Interviewer: The target is a HEAT repeat domain-containing protein from Micrococcaceae: MDRHDWDVHLPEPHRPRPDAGPVPPAAVLAGLESEDWQVREAACRVAGGQGVTEAERALEGLLADPDPRVRSAAAHALGTVGRESAARVLHGLVMDPDSVLASAAEEALERIAERLGRPDLRPGTDY

The starting nanobody is: QVQLQESGGGLVQPGGSLRLSCAASGTDIGLNIMGWYRQAPGKERELVASITTDDKINYAESVEGRFTISRDNVKNTLYLQMNSLKPEDTAMYYCRDLTENSWGQGTQVTVSS

Designer: All structures and outcomes here are computed predictions, with no measurements behind them.

Interviewer: Numbering each chain sequentially, the binder's Asn58 in CDR2 rests against target Pro66. Is predicted binding worse or better with glutamine in its place?

Designer: Far better, and this becomes the reference, the design we build on and compare against. Gln58 lies against target Asp65 and Pro66 and hydrogen-bonds to the Gly61 backbone, while binder Leu47 gains contact with Pro66. The longer side chain probably fits this loop more closely.

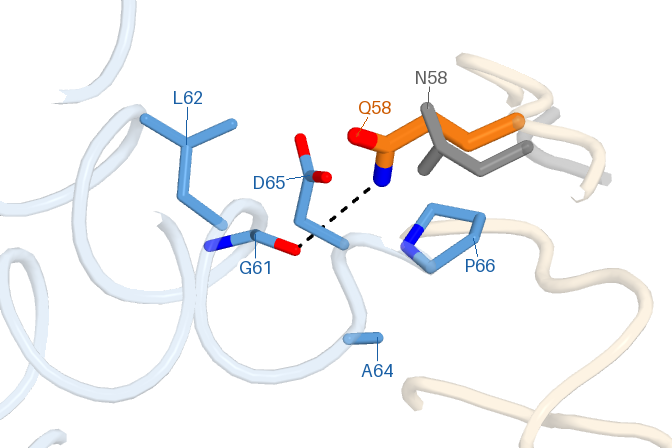
Glutamine (orange) in place of Asn58 (gray), with target residues including Gly61, Asp65 and Pro66 in blue. These views use one predicted model apiece and draw its polar contacts as dashes; the text goes by what most predictions agree on, which may be fewer bonds.

Interviewer: Binder Leu98 in CDR3 touches target Ala64. How would tyrosine in its place change engagement?

Designer: It weakens predicted engagement, so the reference stays. Tyr98 keeps that contact and adds target Leu93, but binder Gln58 and Arg96 lose their hydrogen bonds to the target backbone. The ring may nudge the surfaces out of alignment.

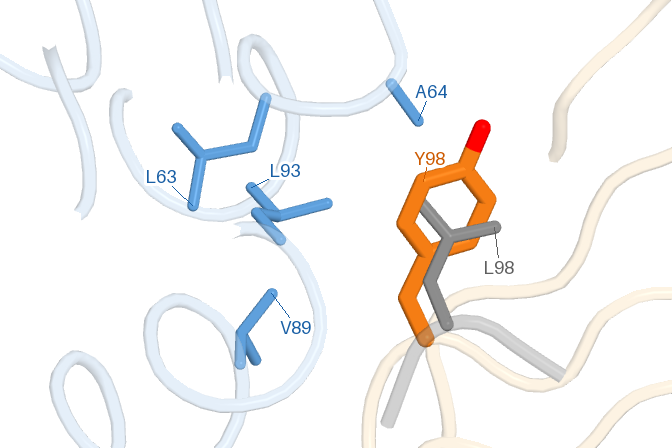
Tyrosine in place of Leu98, near target Ala64 and Leu93.

Interviewer: Binder Ser50 hydrogen-bonds to the target's Ala64 backbone, and Lys56 grazes its Leu32 and Glu33. Binder Arg96 hydrogen-bonds to the target's Gly92 backbone and forms a salt bridge with its Asp96. With leucine in place of Ser50, arginine in place of Lys56 and phenylalanine in place of Arg96, would you expect a stronger or weaker binder?

Designer: Far weaker, by prediction, with no reliable bound arrangement. Losing the polar contacts is a plausible cause, but this round cannot separate the substitutions.

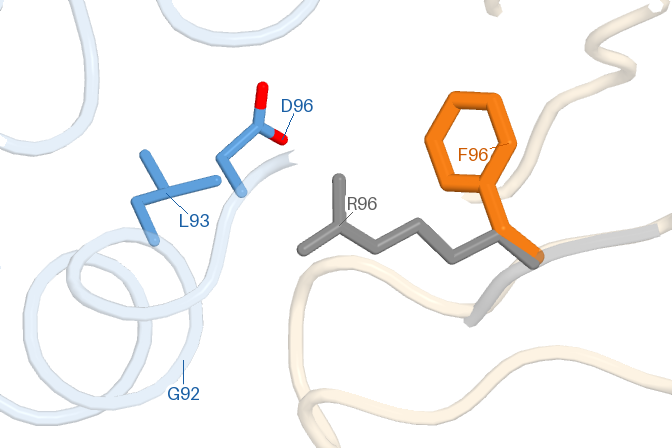
Phenylalanine in place of Arg96, overlaid on the earlier pose near target Gly92 and Asp96.

Interviewer: Besides those Arg96 and Leu98 contacts, binder Glu100 forms a salt bridge with target Arg88. Is binding worse or better with serine in place of Arg96, asparagine in place of Leu98 and isoleucine in place of Glu100?

Designer: Predicted binding is far worse, and the binder cannot be placed with confidence. CDR3 probably suffers from giving up charge pairing and a hydrophobic contact together.

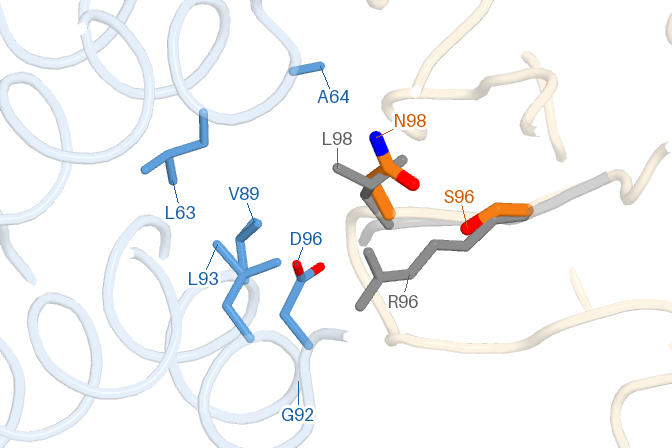
Asparagine in place of Leu98 and serine in place of Arg96, overlaid on the earlier pose near target Ala64, Gly92 and Asp96.

Interviewer: In CDR2, Thr53 hydrogen-bonds to target Arg57, Ile57 has no steady partner, and Tyr59 grazes target Pro66. How would aspartate, lysine and histidine in their respective places change engagement?

Designer: They strengthen predicted engagement, and all three enter the reference. Asp53 forms a salt bridge with target Arg57, while binder Lys57 and His59 add no contacts. The charge pairing may help, but no single substitution can take the credit. Binder Gln58 loses its hydrogen bond, which therefore seems dispensable.

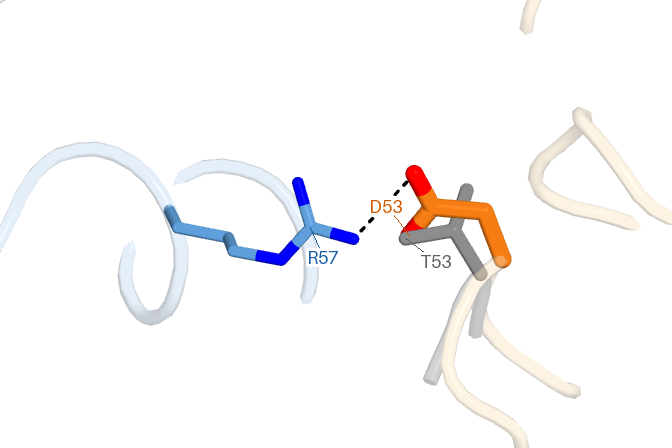
Aspartate in place of Thr53, beside target Arg57.

Interviewer: Binder Asp53 and Asp54 both pair with target Arg57, and Arg96 holds target Gly92 and Asp96. Would alanine in place of Asp53, glutamate in place of Asp54 and asparagine in place of Arg96 make a stronger or weaker binder?

Designer: A far weaker one, as modelled. Glu54 keeps its salt bridge, but Ala53 only brushes Arg57, Asn96 has no steady contact, and framework residues Arg45 and Trp103 leave target Pro97. These losses apparently outweigh new contacts from binder Lys56 to target Glu33 and from binder Leu98 to target Leu63 and Val89.

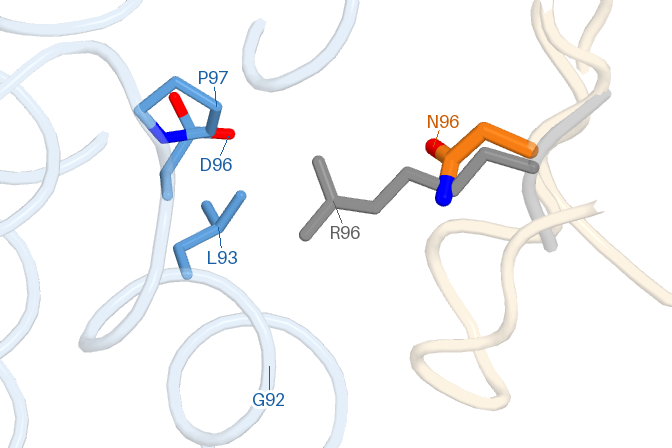
Asparagine in place of Arg96, near target Gly92, Asp96 and Pro97.

Interviewer: Is binding worse or better with only glutamate in place of Asp54, that partner of target Arg57?

Designer: Neither; the prediction is about the same, and Asp54 stays. The salt bridge survives, so either acid seems to serve. The previous round's drop probably comes from its other substitutions.

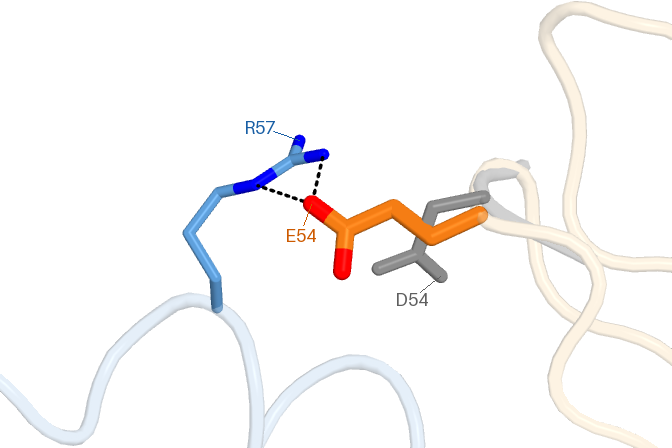
Glutamate in place of Asp54, beside target Arg57.

Interviewer: Binder Ile33 in CDR1 grazes target Glu60, Gly61, Ala64 and Val89, while Thr52 rests on target Gly61 and Leu98 on target Ala64. How would valine in place of Ile33, proline in place of Thr52 and phenylalanine in place of Leu98 change engagement?

Designer: They greatly weaken predicted engagement. Val33 only skims Ala64, Pro52 has no stable contact, and Phe98 still meets Ala64. Proline may distort CDR2, and the ring may fit poorly, as tyrosine seems to, but neither effect is isolated.

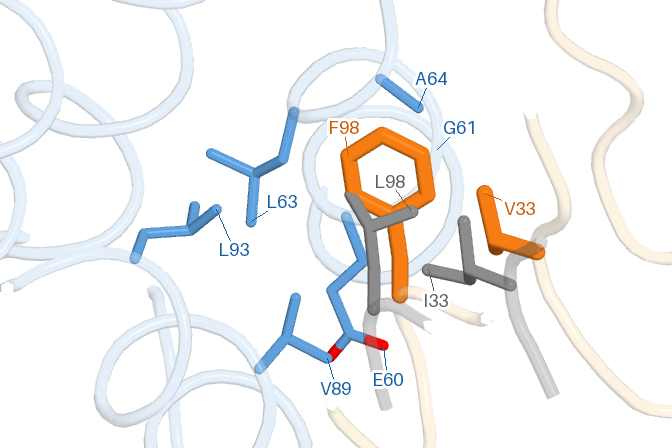
Phenylalanine in place of Leu98 and valine in place of Ile33, near target Glu60, Ala64 and Val89.

Interviewer: With just isoleucine in place of Arg96, which holds target Gly92 and Asp96, would you call the binder stronger or weaker?

Designer: Far weaker in the prediction, with no dependable placement. Isoleucine's side chain offers neither charge nor hydrogen bonding, which suggests that arginine's polar contacts anchor the interface.

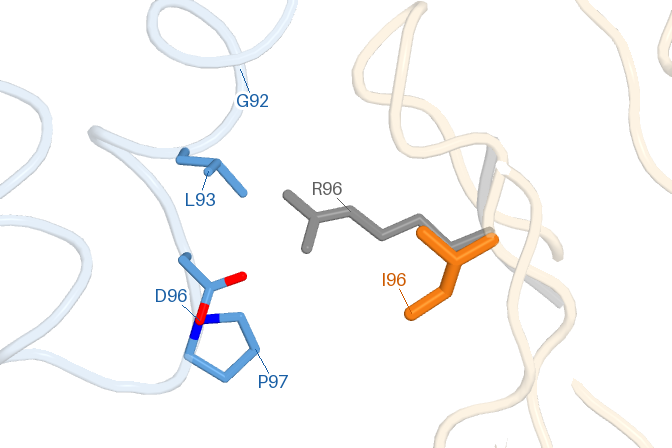
Isoleucine in place of Arg96, overlaid on the earlier pose near target Gly92 and Asp96.

Interviewer: Starting from those same contacts, is binding worse or better with threonine in place of Arg96?

Designer: Computed binding is far worse, again without a trustworthy pose. Polarity alone seems insufficient, since threonine lacks arginine's reach and positive charge.

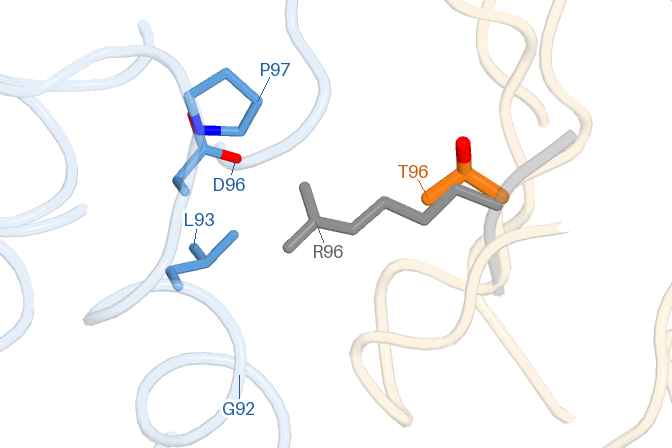
Threonine in place of Arg96, overlaid on the earlier pose near target Gly92 and Asp96.

Interviewer: Binder Ser50 holds target Ala64, Thr52 meets target Gly61, and Arg96 bonds to target Gly92 and Asp96. How would asparagine, isoleucine and histidine in their respective places change engagement?

Designer: They sharply weaken modelled engagement, leaving the bound position uncertain. Losing arginine could be enough to explain that, so we learn little about the other two.

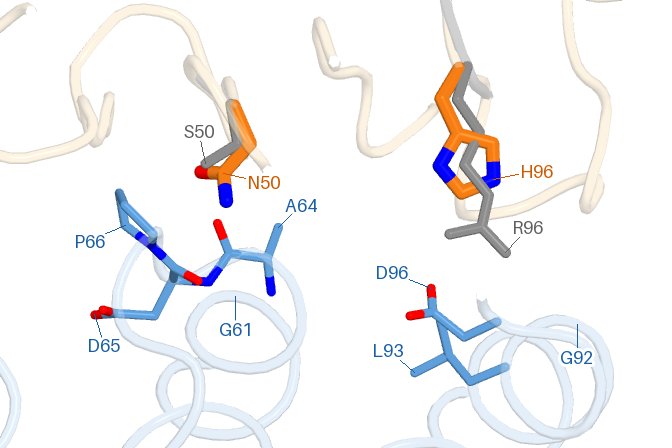
Histidine in place of Arg96 and asparagine in place of Ser50, overlaid on the earlier pose near target Ala64, Gly92 and Asp96.

Interviewer: Binder Asn101 in CDR3 lies against target Gly92. Would histidine in its place make a stronger or weaker binder?

Designer: Stronger, by prediction, and it joins the reference. His101 sits against target His91 and Gly92 and hydrogen-bonds to the backbone of Arg88 and Gly92. Its ring probably suits this helix by combining a flat surface with polar nitrogens.

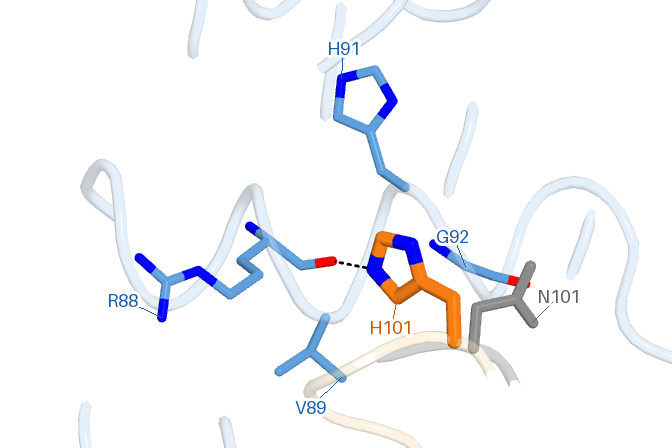
Histidine in place of Asn101, near target Arg88, His91 and Gly92.

Interviewer: In this reference, binder Arg96 still holds target Gly92 and Asp96. Is binding now worse or better with isoleucine in its place?

Designer: It is predicted to be far worse. Ile96 finds no steady partner, and binder Trp103 leaves target Pro97. Binder Gln58 regains its bond to target Gly61 and Thr99 meets target Arg88, but neither these nor His101 appear to compensate.

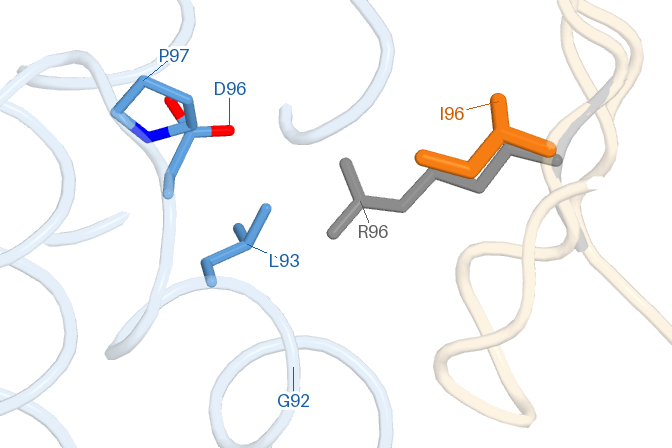
Isoleucine in place of Arg96, near target Gly92, Asp96 and Pro97.

Interviewer: Binder Thr99 in CDR3 lightly contacts target Arg88 and Val89. How would asparagine in its place change engagement?

Designer: It leaves predicted engagement about unchanged, so Thr99 stays. Asn99 hydrogen-bonds through its backbone to target Arg88, binder Asp54 picks up a salt bridge with target Arg57, and binder Leu98 trades target Ala64 for Val89. The contacts don't explain the lack of gain.

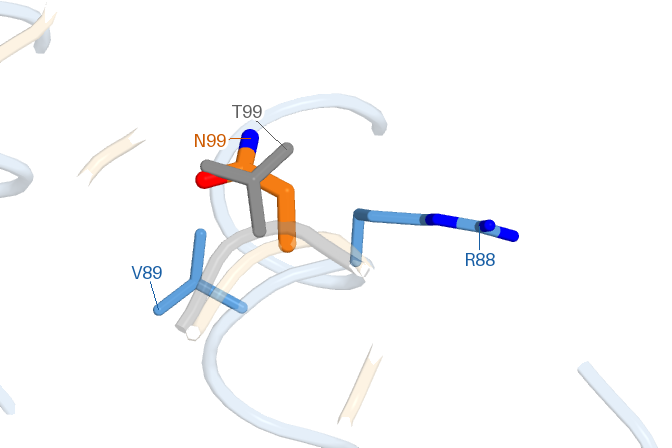
Asparagine in place of Thr99, near target Arg88 and Val89.

Interviewer: Binder Ile33 only skims target Glu60 and its surroundings. With histidine in its place, is the binder stronger or weaker?

Designer: Neither; it is modelled as comparable, and Ile33 stays. His33 contacts and hydrogen-bonds to Glu60, but binder Asp53 now lies near that same acid, and binder Leu98 leaves target Ala64. Repulsion and lost packing may cancel the benefit.

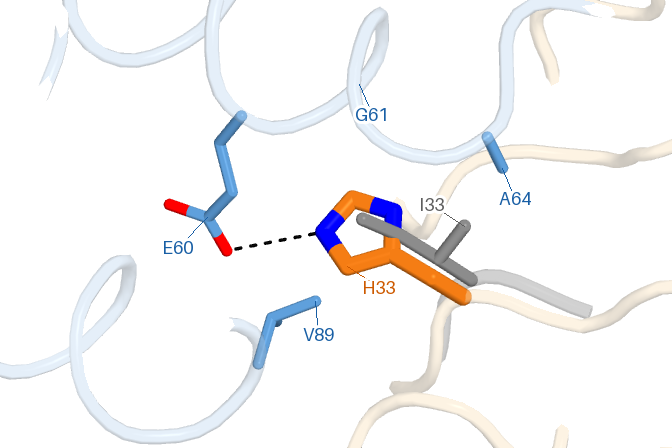
Histidine in place of Ile33, near target Glu60 and Ala64.

Interviewer: Binder Ser50 sits against target Ala64 and bonds to its backbone. Is binding worse or better with methionine in place of Ser50?

Designer: Far worse in the prediction, with no convincing bound arrangement. Methionine lacks the hydroxyl for that bond and may also crowd a close contact.

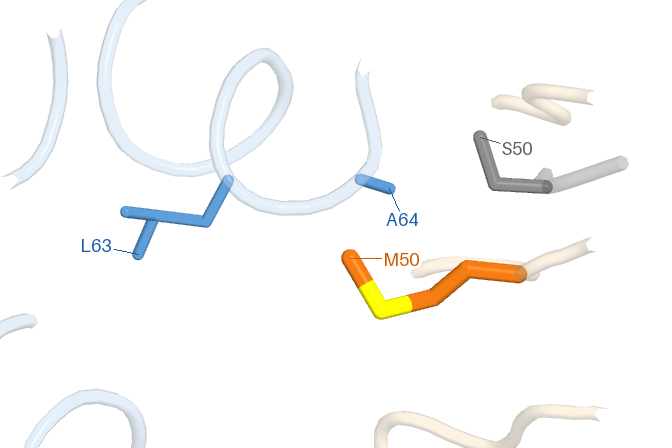
Methionine in place of Ser50, near target Leu63 and Ala64.

Interviewer: How would leucine in place of Thr52, which rests on target Gly61, change engagement?

Designer: Computed engagement is much the same, and the reference stands. Leu52 keeps that contact, binder Leu47 reaches target Arg71, and binder Gln58 bonds to the target's Ala64 backbone. Threonine's hydroxyl appears unnecessary here.

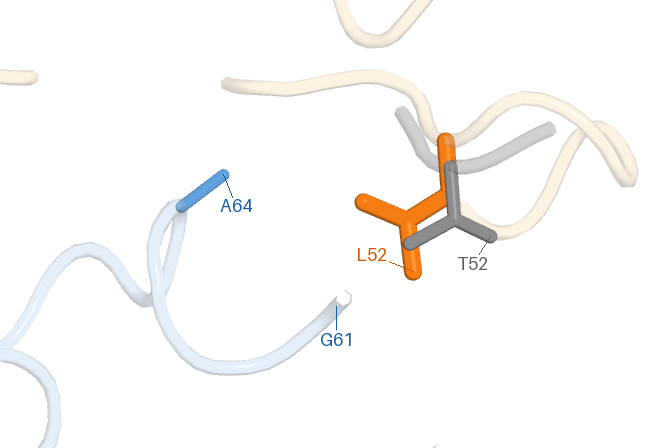
Leucine in place of Thr52, near target Gly61 and Ala64.

Interviewer: Binder Ser50 and Leu98 both meet target Ala64, and Asp53 pairs with target Arg57. Would alanine in place of Ser50, asparagine in place of Asp53 and arginine in place of Leu98 give a stronger or weaker binder?

Designer: The predicted binder is far weaker, and its placement is unreliable. Losing serine's hydrogen bond or putting a charge against a hydrophobic patch could be responsible, though this round cannot tell which.

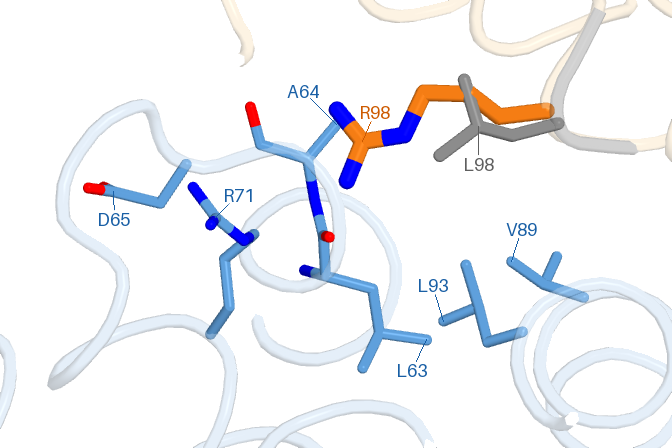
Arginine in place of Leu98, overlaid on the earlier pose near target Leu63, Ala64, Val89 and Leu93.

Interviewer: Is binding worse or better with valine in place of Asp53, the salt-bridge partner of target Arg57?

Designer: Neither; predicted binding is about unchanged, so Asp53 stays. Val53 hardly reaches Arg57, but binder Asp54 takes up the salt bridge and Gln58 bonds to the target's Gly61 backbone. The neighbouring acid probably covers the loss.

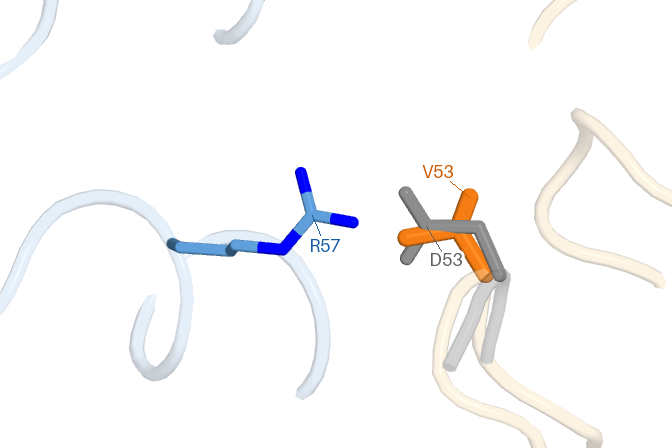
Valine in place of Asp53, beside target Arg57.

Interviewer: Which design comes out best overall?

Designer: The one carrying Asp53, Lys57, Gln58, His59 and His101. It is predicted to bind far better than the start, with a confidently modelled interface.

Its sequence is: QVQLQESGGGLVQPGGSLRLSCAASGTDIGLNIMGWYRQAPGKERELVASITDDDKKQHAESVEGRFTISRDNVKNTLYLQMNSLKPEDTAMYYCRDLTEHSWGQGTQVTVSS

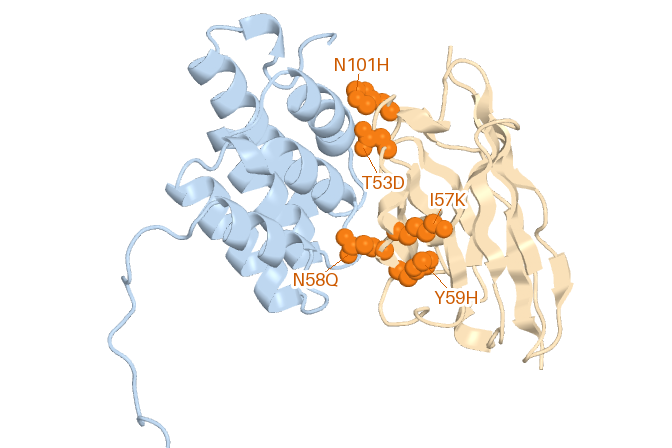
The whole final complex, with the target pale blue, the binder pale orange and the side chains that differ from the start as orange spheres.

Interviewer: What does this target want from a binder?

Designer: Above all, the predictions favor arginine at binder position 96, long and positive enough to engage target Asp96 and the Gly92 backbone. They also favor a small hydrogen-bonding serine at 50 and an aliphatic leucine at 98, both against target Ala64. The individually supported gains are glutamine at 58, along target Asp65 and Pro66, and histidine at 101, against the target helix from Arg88 to Gly92.

An acid at binder position 53 or 54 appears to suit target Arg57, while 33, 52 and 99 tolerate some change. Framework residues Arg45, Leu47 and Trp103 cover the target's Pro66 and Pro97, though they are never varied. The predictions argue against replacing Arg96, putting bulk at 50 or placing an aromatic ring at 98, and an added contact seems to bring little when it costs an existing one.